Student: The target is a cupin type-2 domain-containing protein from Bradyrhizobium: MNQPQPVKDASPLYEVERRAEHATRPGFRIVELQLSATQKVPWHTHSNISDTFYVLEGQMRLFLQDPKEEVNLRPGEVYAVRPTRPHLVTNAGTTSLTFLVLQGVGEYDFVPLLKS

The starting minibinder is: DEELERIERQFEEGEIPFFRSLRKLARKGDVDELEKRIKTFKRLIKDLRKRAKKAKDDKEKREGLSEIIEDLEEAYDLIKKFRDEKEIKEKRKR

This is the structural model for those sequences.
Amino acid sequence: MNQPQPVKDASPLYEVERRAEHATRPGFRIVELQLSATQKVPWHTHSNISDTFYVLEGQMRLFLQDPKEEVNLRPGEVYAVRPTRPHLVTNAGTTSLTFLVLQGVGEYDFVPLLKS
Amino acid sequence: DEELERIERQFEEGEIPFFRSLRKLARKGDVDELEKRIKTFKRLIKDLRKRAKKAKDDKEKREGLSEIIEDLEEAYDLIKKFRDEKEIKEKRKR
Repeated sequence: MNQPQPVKDASPLYEVERRAEHATRPGFRIVELQLSATQKVPWHTHSNISDTFYVLEGQMRLFLQDPKEEVNLRPGEVYAVRPTRPHLVTNAGTTSLTFLVLQGVGEYDFVPLLKS
Repeated sequence: DEELERIERQFEEGEIPFFRSLRKLARKGDVDELEKRIKTFKRLIKDLRKRAKKAKDDKEKREGLSEIIEDLEEAYDLIKKFRDEKEIKEKRKR
């Protein structure tokens, strides 16, 4: 079941192989995620924070809107997504994708973008 | 050798938890790969500084981001030292 309401904890909304919180401070956090070849962070926005992705291992394909864009990231590459910009995080490879997401500055939320 | 072990110990004693992940990437990389990651890491720090400027009216959040930036700058310096020592080691093998 998916709802279009903001949530403060997105962990129940999608599956990952591994998650680790490396830093948590007022208005900013650094999270490591590991996705299998078929797992994804579904379409969503953040109301107040930017996401900065930094790929550690594997290949990321990031889909965005406003404007529509597709970005491919290899290990060591970064991309920042401004607040309110819709994005979808996928694994472009056949092995696990491991990346950091640096989230801030602001109050965290997760606003899923679901189509019926 | 001893200098690489000192640098590695500094990674282990870092204040920000993701140092271990970055350390692992730094140790795996060849010299060219380390240079690429140093450039990208520098861009990451620059972006975070821009965010800190935009948050100047929120002291608590600005100070939190400044602490992260300081930790990342230390990691940046350690990665550079690691690249330099690895470059010397690669030249000796030739």

Where do they meet?

Tutor: Mostly on the target's strands, where hydrophobic Phe28, Ile30, Tyr54, Leu100 and Leu102 lie alongside charged Arg25 and Glu32, with loops around Pro26 and Val105 nearby. Every structure and outcome here is computed, with no experimental confirmation. Each trial is compared with the parent, the best design so far.

Student: What happens with Ile16Arg, Leu48Lys and Leu65Tyr?

Tutor: Ile16 grazes the target's Ala23, while Leu48 and Leu65 rest against its Phe28, reaching Leu102 and Val105 respectively. The variant comes out behind in the prediction, with no reliable placement. Charge or extra bulk may disturb that hydrophobic patch, but the mutations cannot be separated.

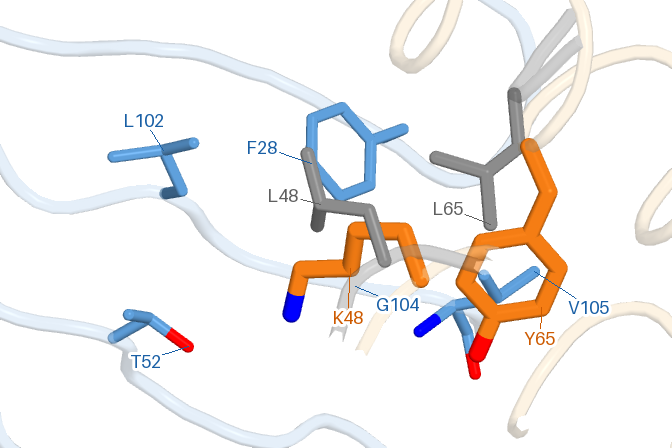
Leu65Tyr and Leu48Lys overlaid on the parent's pose near target Phe28, Leu102 and Val105, with old side chains gray, new ones orange and target residues blue. Each close-up shows one of several predicted models, with close polar atoms joined by dashes; the text goes by what most predictions agree on, which may be fewer bonds.

Student: And Glu33Asp, Leu44Arg and Ile68Phe?

Tutor: Glu33 has no lasting contact, Leu44 touches the target's Leu102, and Ile68 nestles among its Ala23, Arg25, Phe28 and Ile30. The modelled interface deteriorates, and the pose is uncertain. A buried charge at 44 or crowding at 68 could be responsible.

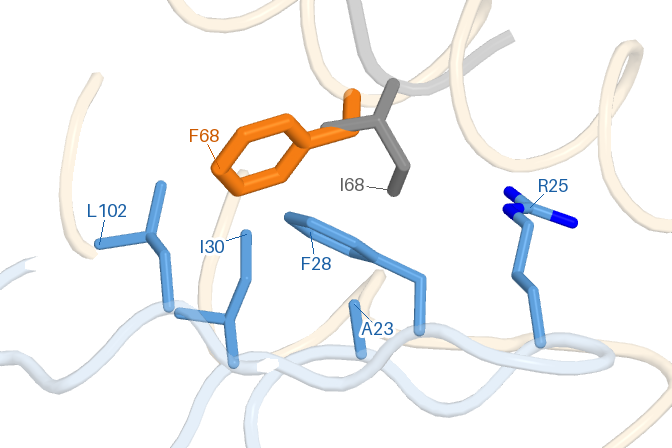
Ile68Phe overlaid on the parent's pose beside target Ala23, Arg25, Phe28 and Ile30.

Student: What about Lys36Ile with Glu60Gln?

Tutor: Lys36 brushes the target's Pro75, and Glu60 lies against its Pro26. This pair comes out behind in the prediction. No dependable pose emerges, and those modest contacts don't explain why.

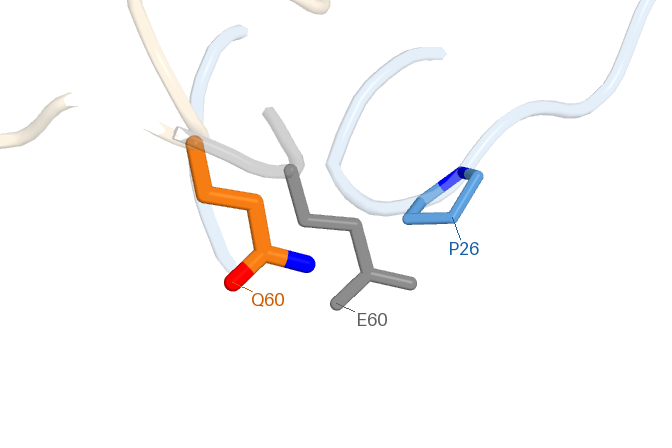
Glu60Gln beside target Pro26.

Student: How does Ser21Tyr fare?

Tutor: Ser21, in the second helix, hydrogen-bonds to the target's Glu32. With tyrosine, the modelled interface deteriorates and the binder finds no convincing position. The ring probably holds its hydroxyl too far out to replace serine's.

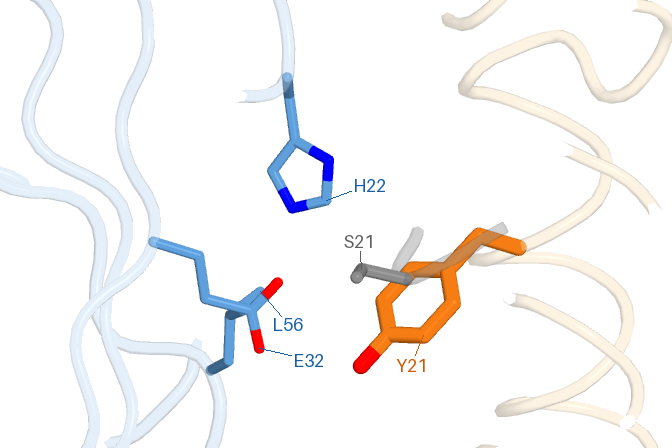
Ser21Tyr overlaid on the parent's pose near target His22, Glu32 and Leu56.

Student: What do Leu25Ile and Leu65Ala do?

Tutor: Leu25 has no persistent contact, while Leu65 meets the target's Phe28 and Val105. The modelled interface improves, making this the parent. Ile25 reaches the target's Leu56, and Ala65 only skims the leucine's old partners. Binder Phe18 and Arg37 gain hydrogen bonds to target His22 and Tyr54, though some packing elsewhere goes. A smaller residue at 65 may let the binder settle differently, but either mutation could account for the gain.

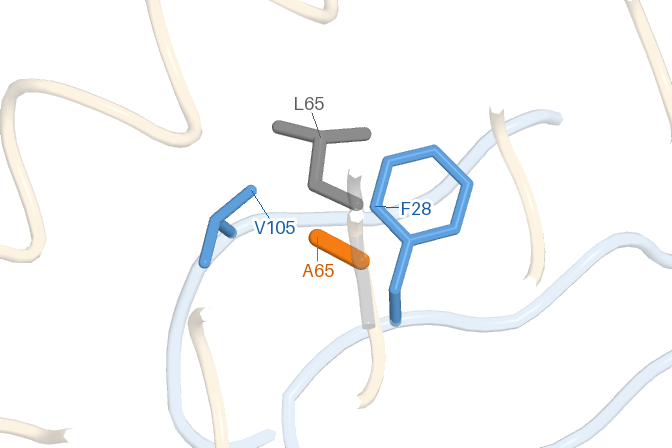
Leu65Ala beside target Phe28 and Val105.

Student: What comes of Ile7Arg, Phe18Glu and Lys36Met?

Tutor: Ile7 and Lys36 lack regular partners. Phe18, in a loop, touches the target's His22, Ile30 and Leu100, with a backbone hydrogen bond to His22. The trio comes out ahead in the prediction and is carried forward. Neither Arg7 nor Glu18 holds a contact, but Met36 and the binder's Thr40 now lie against target Gly76. Phe18 seems dispensable, although the contacts leave the gain largely unexplained.

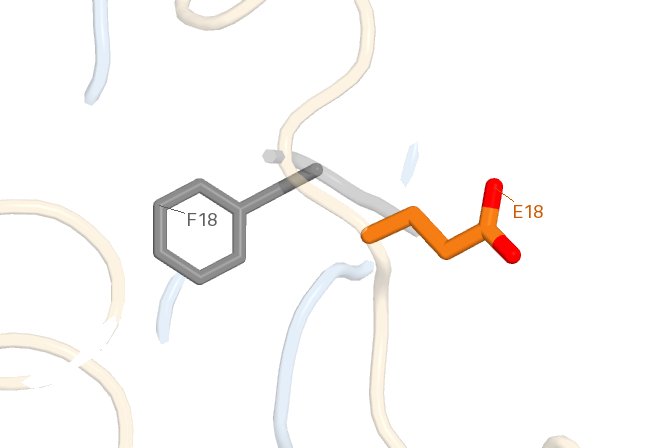
Phe18Glu with the old binder overlaid on the new pose, and no target residue close enough to draw.

Student: Then Arg37Gln, Glu60Gln and Leu72Ile?

Tutor: Arg37 hydrogen-bonds to the backbone of the target's Val55 and Leu56, Glu60 touches its Pro26, and Leu72 covers its Ile30 and Leu102. The modelled interface deteriorates sharply, leaving no trustworthy pose. Glutamine may be too short to replace arginine, though Glu60Gln has now featured in both this setback and an earlier one.

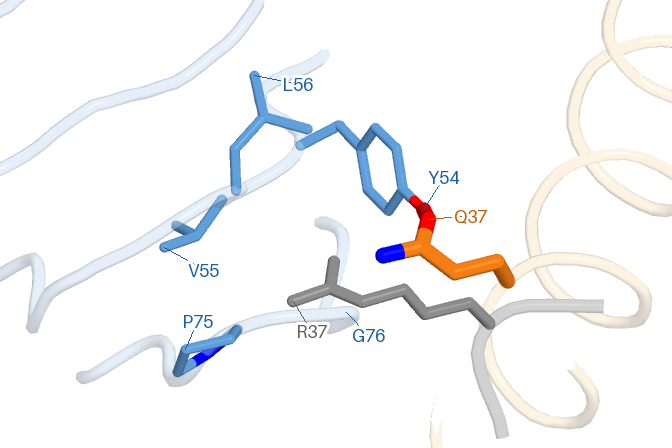
Arg37Gln near target Tyr54, Val55 and Leu56.

Student: What does Arg51Ile do?

Tutor: Arg51, on the third helix, leans on the target's Ser50 and hydrogen-bonds to its Thr52. Isoleucine comes out ahead in the prediction and joins the parent. It makes only glancing contact with those residues, Gly104 and Val105, but the binder's Leu48 regains target Leu102. Removing a long, charged side chain may help the neighboring hydrophobic surfaces close together.

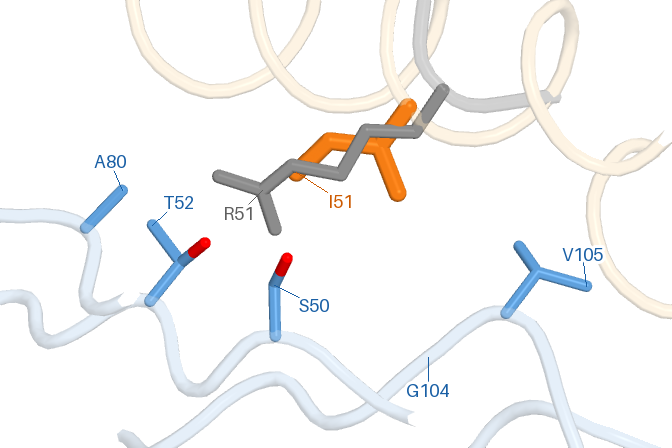
Arg51Ile near target Ser50, Thr52, Gly104 and Val105.

Student: How about Ala55Ser, Glu60Ala and Lys61Phe?

Tutor: All face the target's loops: Ala55 meets Val105, Glu60 meets Pro26, and Lys61 lies along Gly27, Val105 and Gly106. The variant comes out far behind in the prediction, without a settled pose. A hydroxyl against valine or lost packing on proline might be costly, but no mutation is isolated.

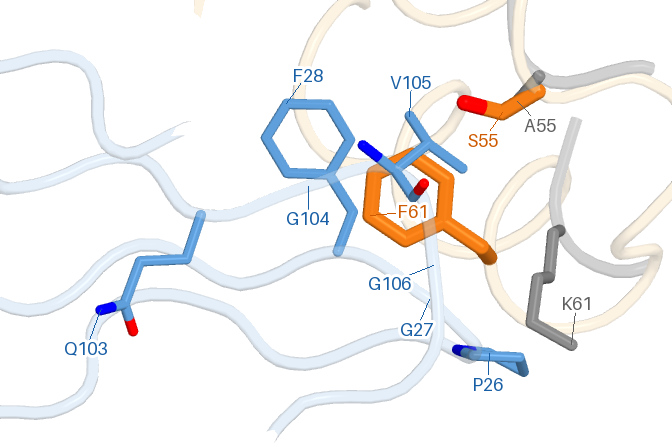
Lys61Phe and Ala55Ser overlaid on the parent's pose near target Pro26, Gly27, Val105 and Gly106.

Student: What happens with Ile25Ala?

Tutor: Ile25 sits against the target's Leu56 and Glu57. The modelled interface deteriorates greatly. Alanine scarcely reaches either, and the binder's Thr40 loses its hydrogen bond to target Tyr54. A new salt bridge from binder Lys28 to target Glu57 doesn't compensate, suggesting that isoleucine's bulk supports this side of the interface.

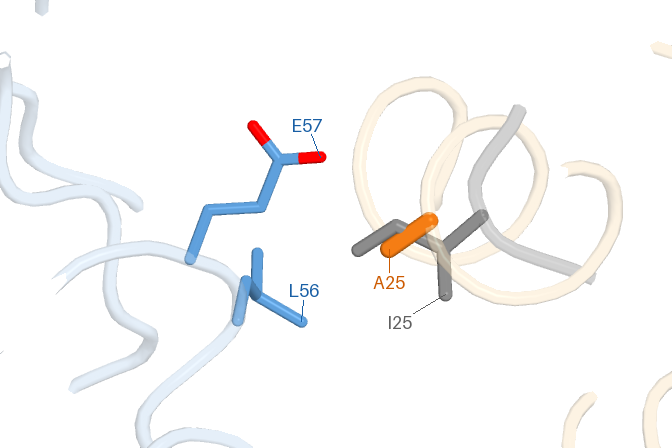
Ile25Ala beside target Leu56 and Glu57.

Student: And Lys61Tyr?

Tutor: Lys61, on the fourth helix, runs along the target's Gly27, Val105 and Gly106. Here the modelled interface improves, and the parent takes Tyr61. It keeps those partners and adds Pro26, while binder Thr40 gains packing against target Tyr54. A flat ring plausibly suits the backbone that glycines leave exposed. The earlier setback with Phe61 may therefore reflect its companion mutations, or its missing hydroxyl.

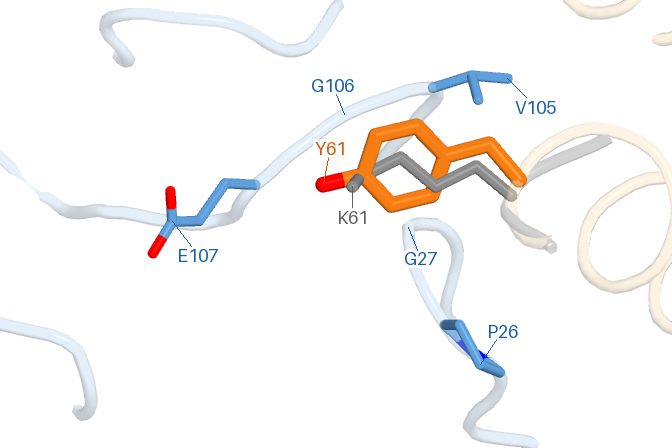
Lys61Tyr among target Pro26, Gly27, Val105 and Gly106.

Student: What about Ile25Arg with Ile68Gly?

Tutor: Ile25 contacts the target's Leu56 and Glu57, and Ile68 fills the space among its Ala23, Arg25, Phe28 and Ile30. The pair comes out far behind in the prediction. The binder shifts, its new arginine forms a salt bridge with target Glu57, and Gly68 hardly touches anything. The charge pair probably cannot repay the lost packing, and glycine may also weaken the helix.

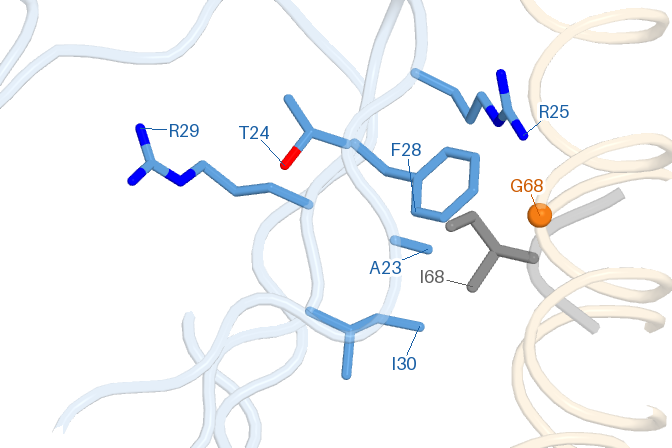
Ile68Gly near target Ala23, Arg25, Phe28 and Ile30.

Student: How does Phe41Trp fare?

Tutor: Phe41, on the third helix, presses against the target's Tyr54 and Leu100. With tryptophan, the modelled interface deteriorates severely. The binder moves, Trp41 keeps no stable contact, and Ser21 loses its hydrogen bonds to target Arg18 and Glu32. The larger ring probably doesn't fit.

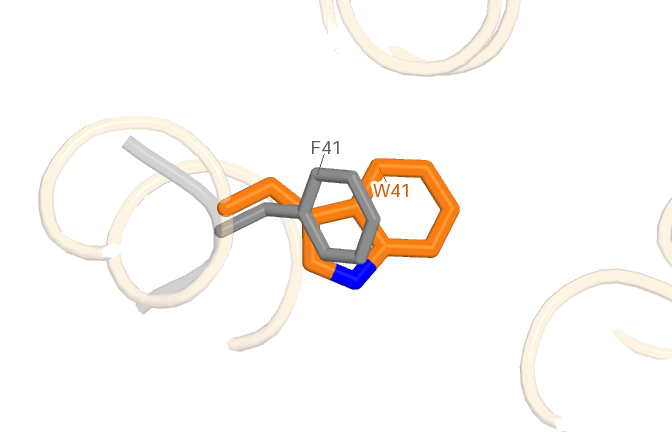
Phe41Trp with the old binder overlaid on the new pose, and no target residue close enough to draw.

Student: What does Pro17Lys do?

Tutor: Pro17 is in a loop and has no consistent target contact in this parent. Lysine comes out far behind in the prediction. It reaches the target's Glu21, but the pose shifts: binder Ile25 leaves target Leu56, and binder Ser21 and Arg37 lose hydrogen bonds. Proline's rigidity may hold the loop in a useful shape.

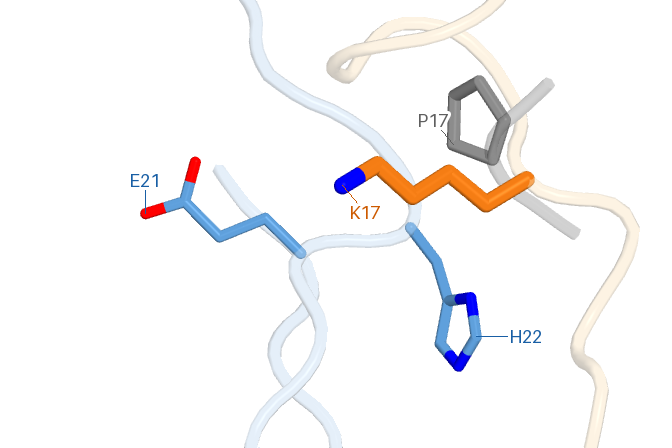
Pro17Lys near target Glu21 and His22.

Student: And Pro17Lys together with Ser21Ile?

Tutor: Pro17 has no regular partner, while Ser21 hydrogen-bonds to the target's Arg18 and Glu32. The modelled interface deteriorates greatly. Lys17 forms a salt bridge with target Glu21, but Ile21, lacking a hydroxyl, holds no contact. Binder Arg37 and Thr40 also lose hydrogen bonds. Since Pro17Lys is costly alone, isoleucine's share is unclear.

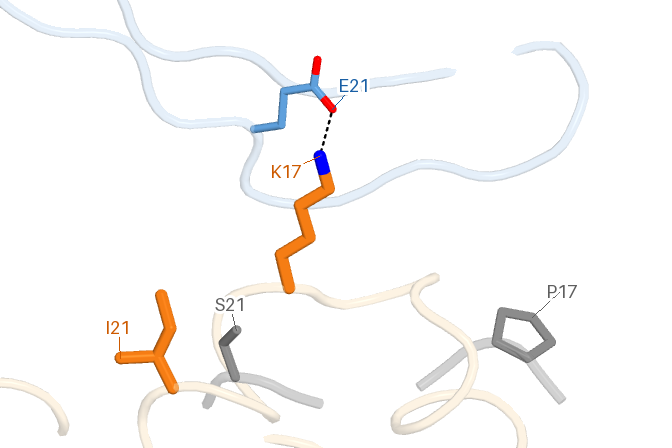
Ser21Ile and Pro17Lys near target Glu21, with the old binder overlaid on the new pose.

Student: What comes of Ile25Val and Ala65Phe?

Tutor: Ile25 rests on the target's Leu56 and Glu57, and Ala65 on its Phe28. This variant comes out far behind in the prediction and adopts a different pose. Phe65 touches the target's Phe28, Ile30, Leu102 and Gln103, while Val25 loses contact. The ring may pry the binder out of place, consistent with the Tyr65 trial, but shortening position 25 could also explain it.

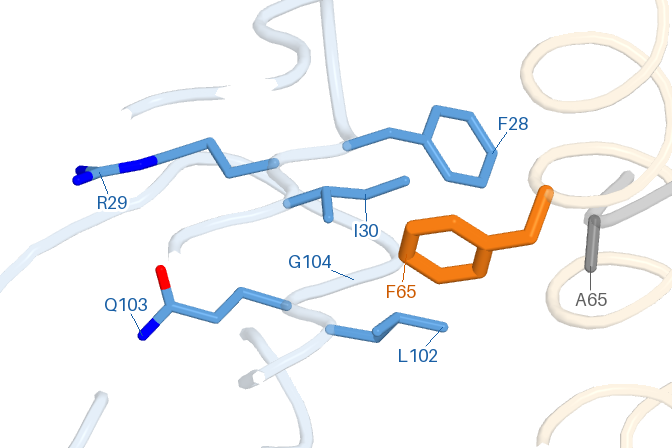
Ala65Phe near target Phe28, Ile30, Leu102 and Gln103, with the old binder overlaid on the new pose.

Student: How about Glu18Asp with Phe19Leu?

Tutor: Glu18 grazes the target's His22, and Phe19 spans its His22, Ile30 and Leu100, as Phe18 once did. The modelled interface deteriorates sharply. Asp18 still only grazes His22, while Leu19 keeps His22 but loses Ile30 and Leu100. Binder Arg37 and Thr40 lose hydrogen bonds too. The missing ring is the likelier cause, though neither mutation is tested alone.

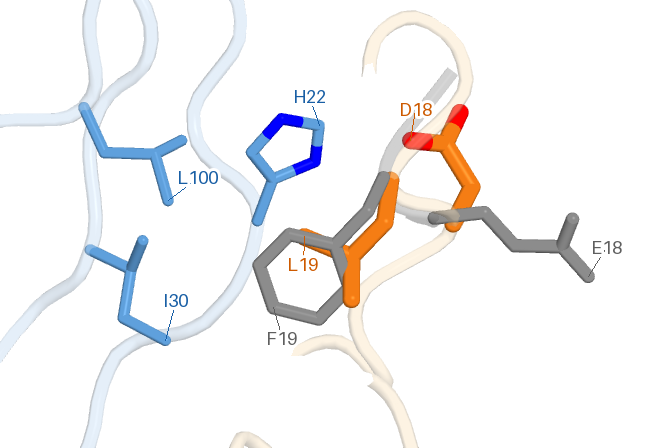
Phe19Leu and Glu18Asp near target His22, Ile30 and Leu100.

Student: Which design is best overall?

Tutor: The parent carrying Ile7Arg, Phe18Glu, Leu25Ile, Lys36Met, Arg51Ile, Lys61Tyr and Leu65Ala. It comes out far ahead of the start in the prediction, with a confidently modelled interface: DEELERRERQFEEGEIPEFRSLRKIARKGDVDELEMRIKTFKRLIKDLRKIAKKAKDDKEYREGASEIIEDLEEAYDLIKKFRDEKEIKEKRKR

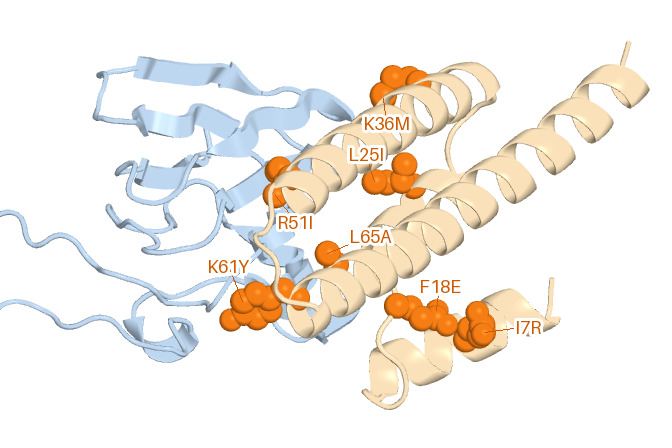
The whole final complex, with the target pale blue, the binder pale orange and side chains that differ from the start as orange spheres.

Student: So what does this target want from a binder?

Tutor: The predictions favor closely fitted hydrophobic side chains over the strands. Binder Phe19 and Phe41 flank the target's Leu100, while Leu44, Leu48, Ile68 and Leu72 cover the patch around its Phe28, Ile30 and Leu102. Isoleucine at 25 suits target Leu56, and tyrosine at 61 suits the glycine-containing loops. Isoleucine is preferred to arginine at 51, and, less certainly, a small residue at 65.

The favored design also has well-placed polar groups: Ser21 for the target's Arg18 and Glu32, Arg37 for its Val55 and Leu56 backbone, Thr40 for its Tyr54, and Glu67 and Asp71 for its Arg25.

Single mutations argue against enlarging Ser21 or Phe41, shrinking Ile25, or replacing Pro17 with lysine. Combined mutations more tentatively warn against charge at 44 or 48 and against changing Phe19, Glu60 or Ile68. The predictions do not reward a new salt bridge at the edge when it comes at the expense of established packing and hydrogen bonds.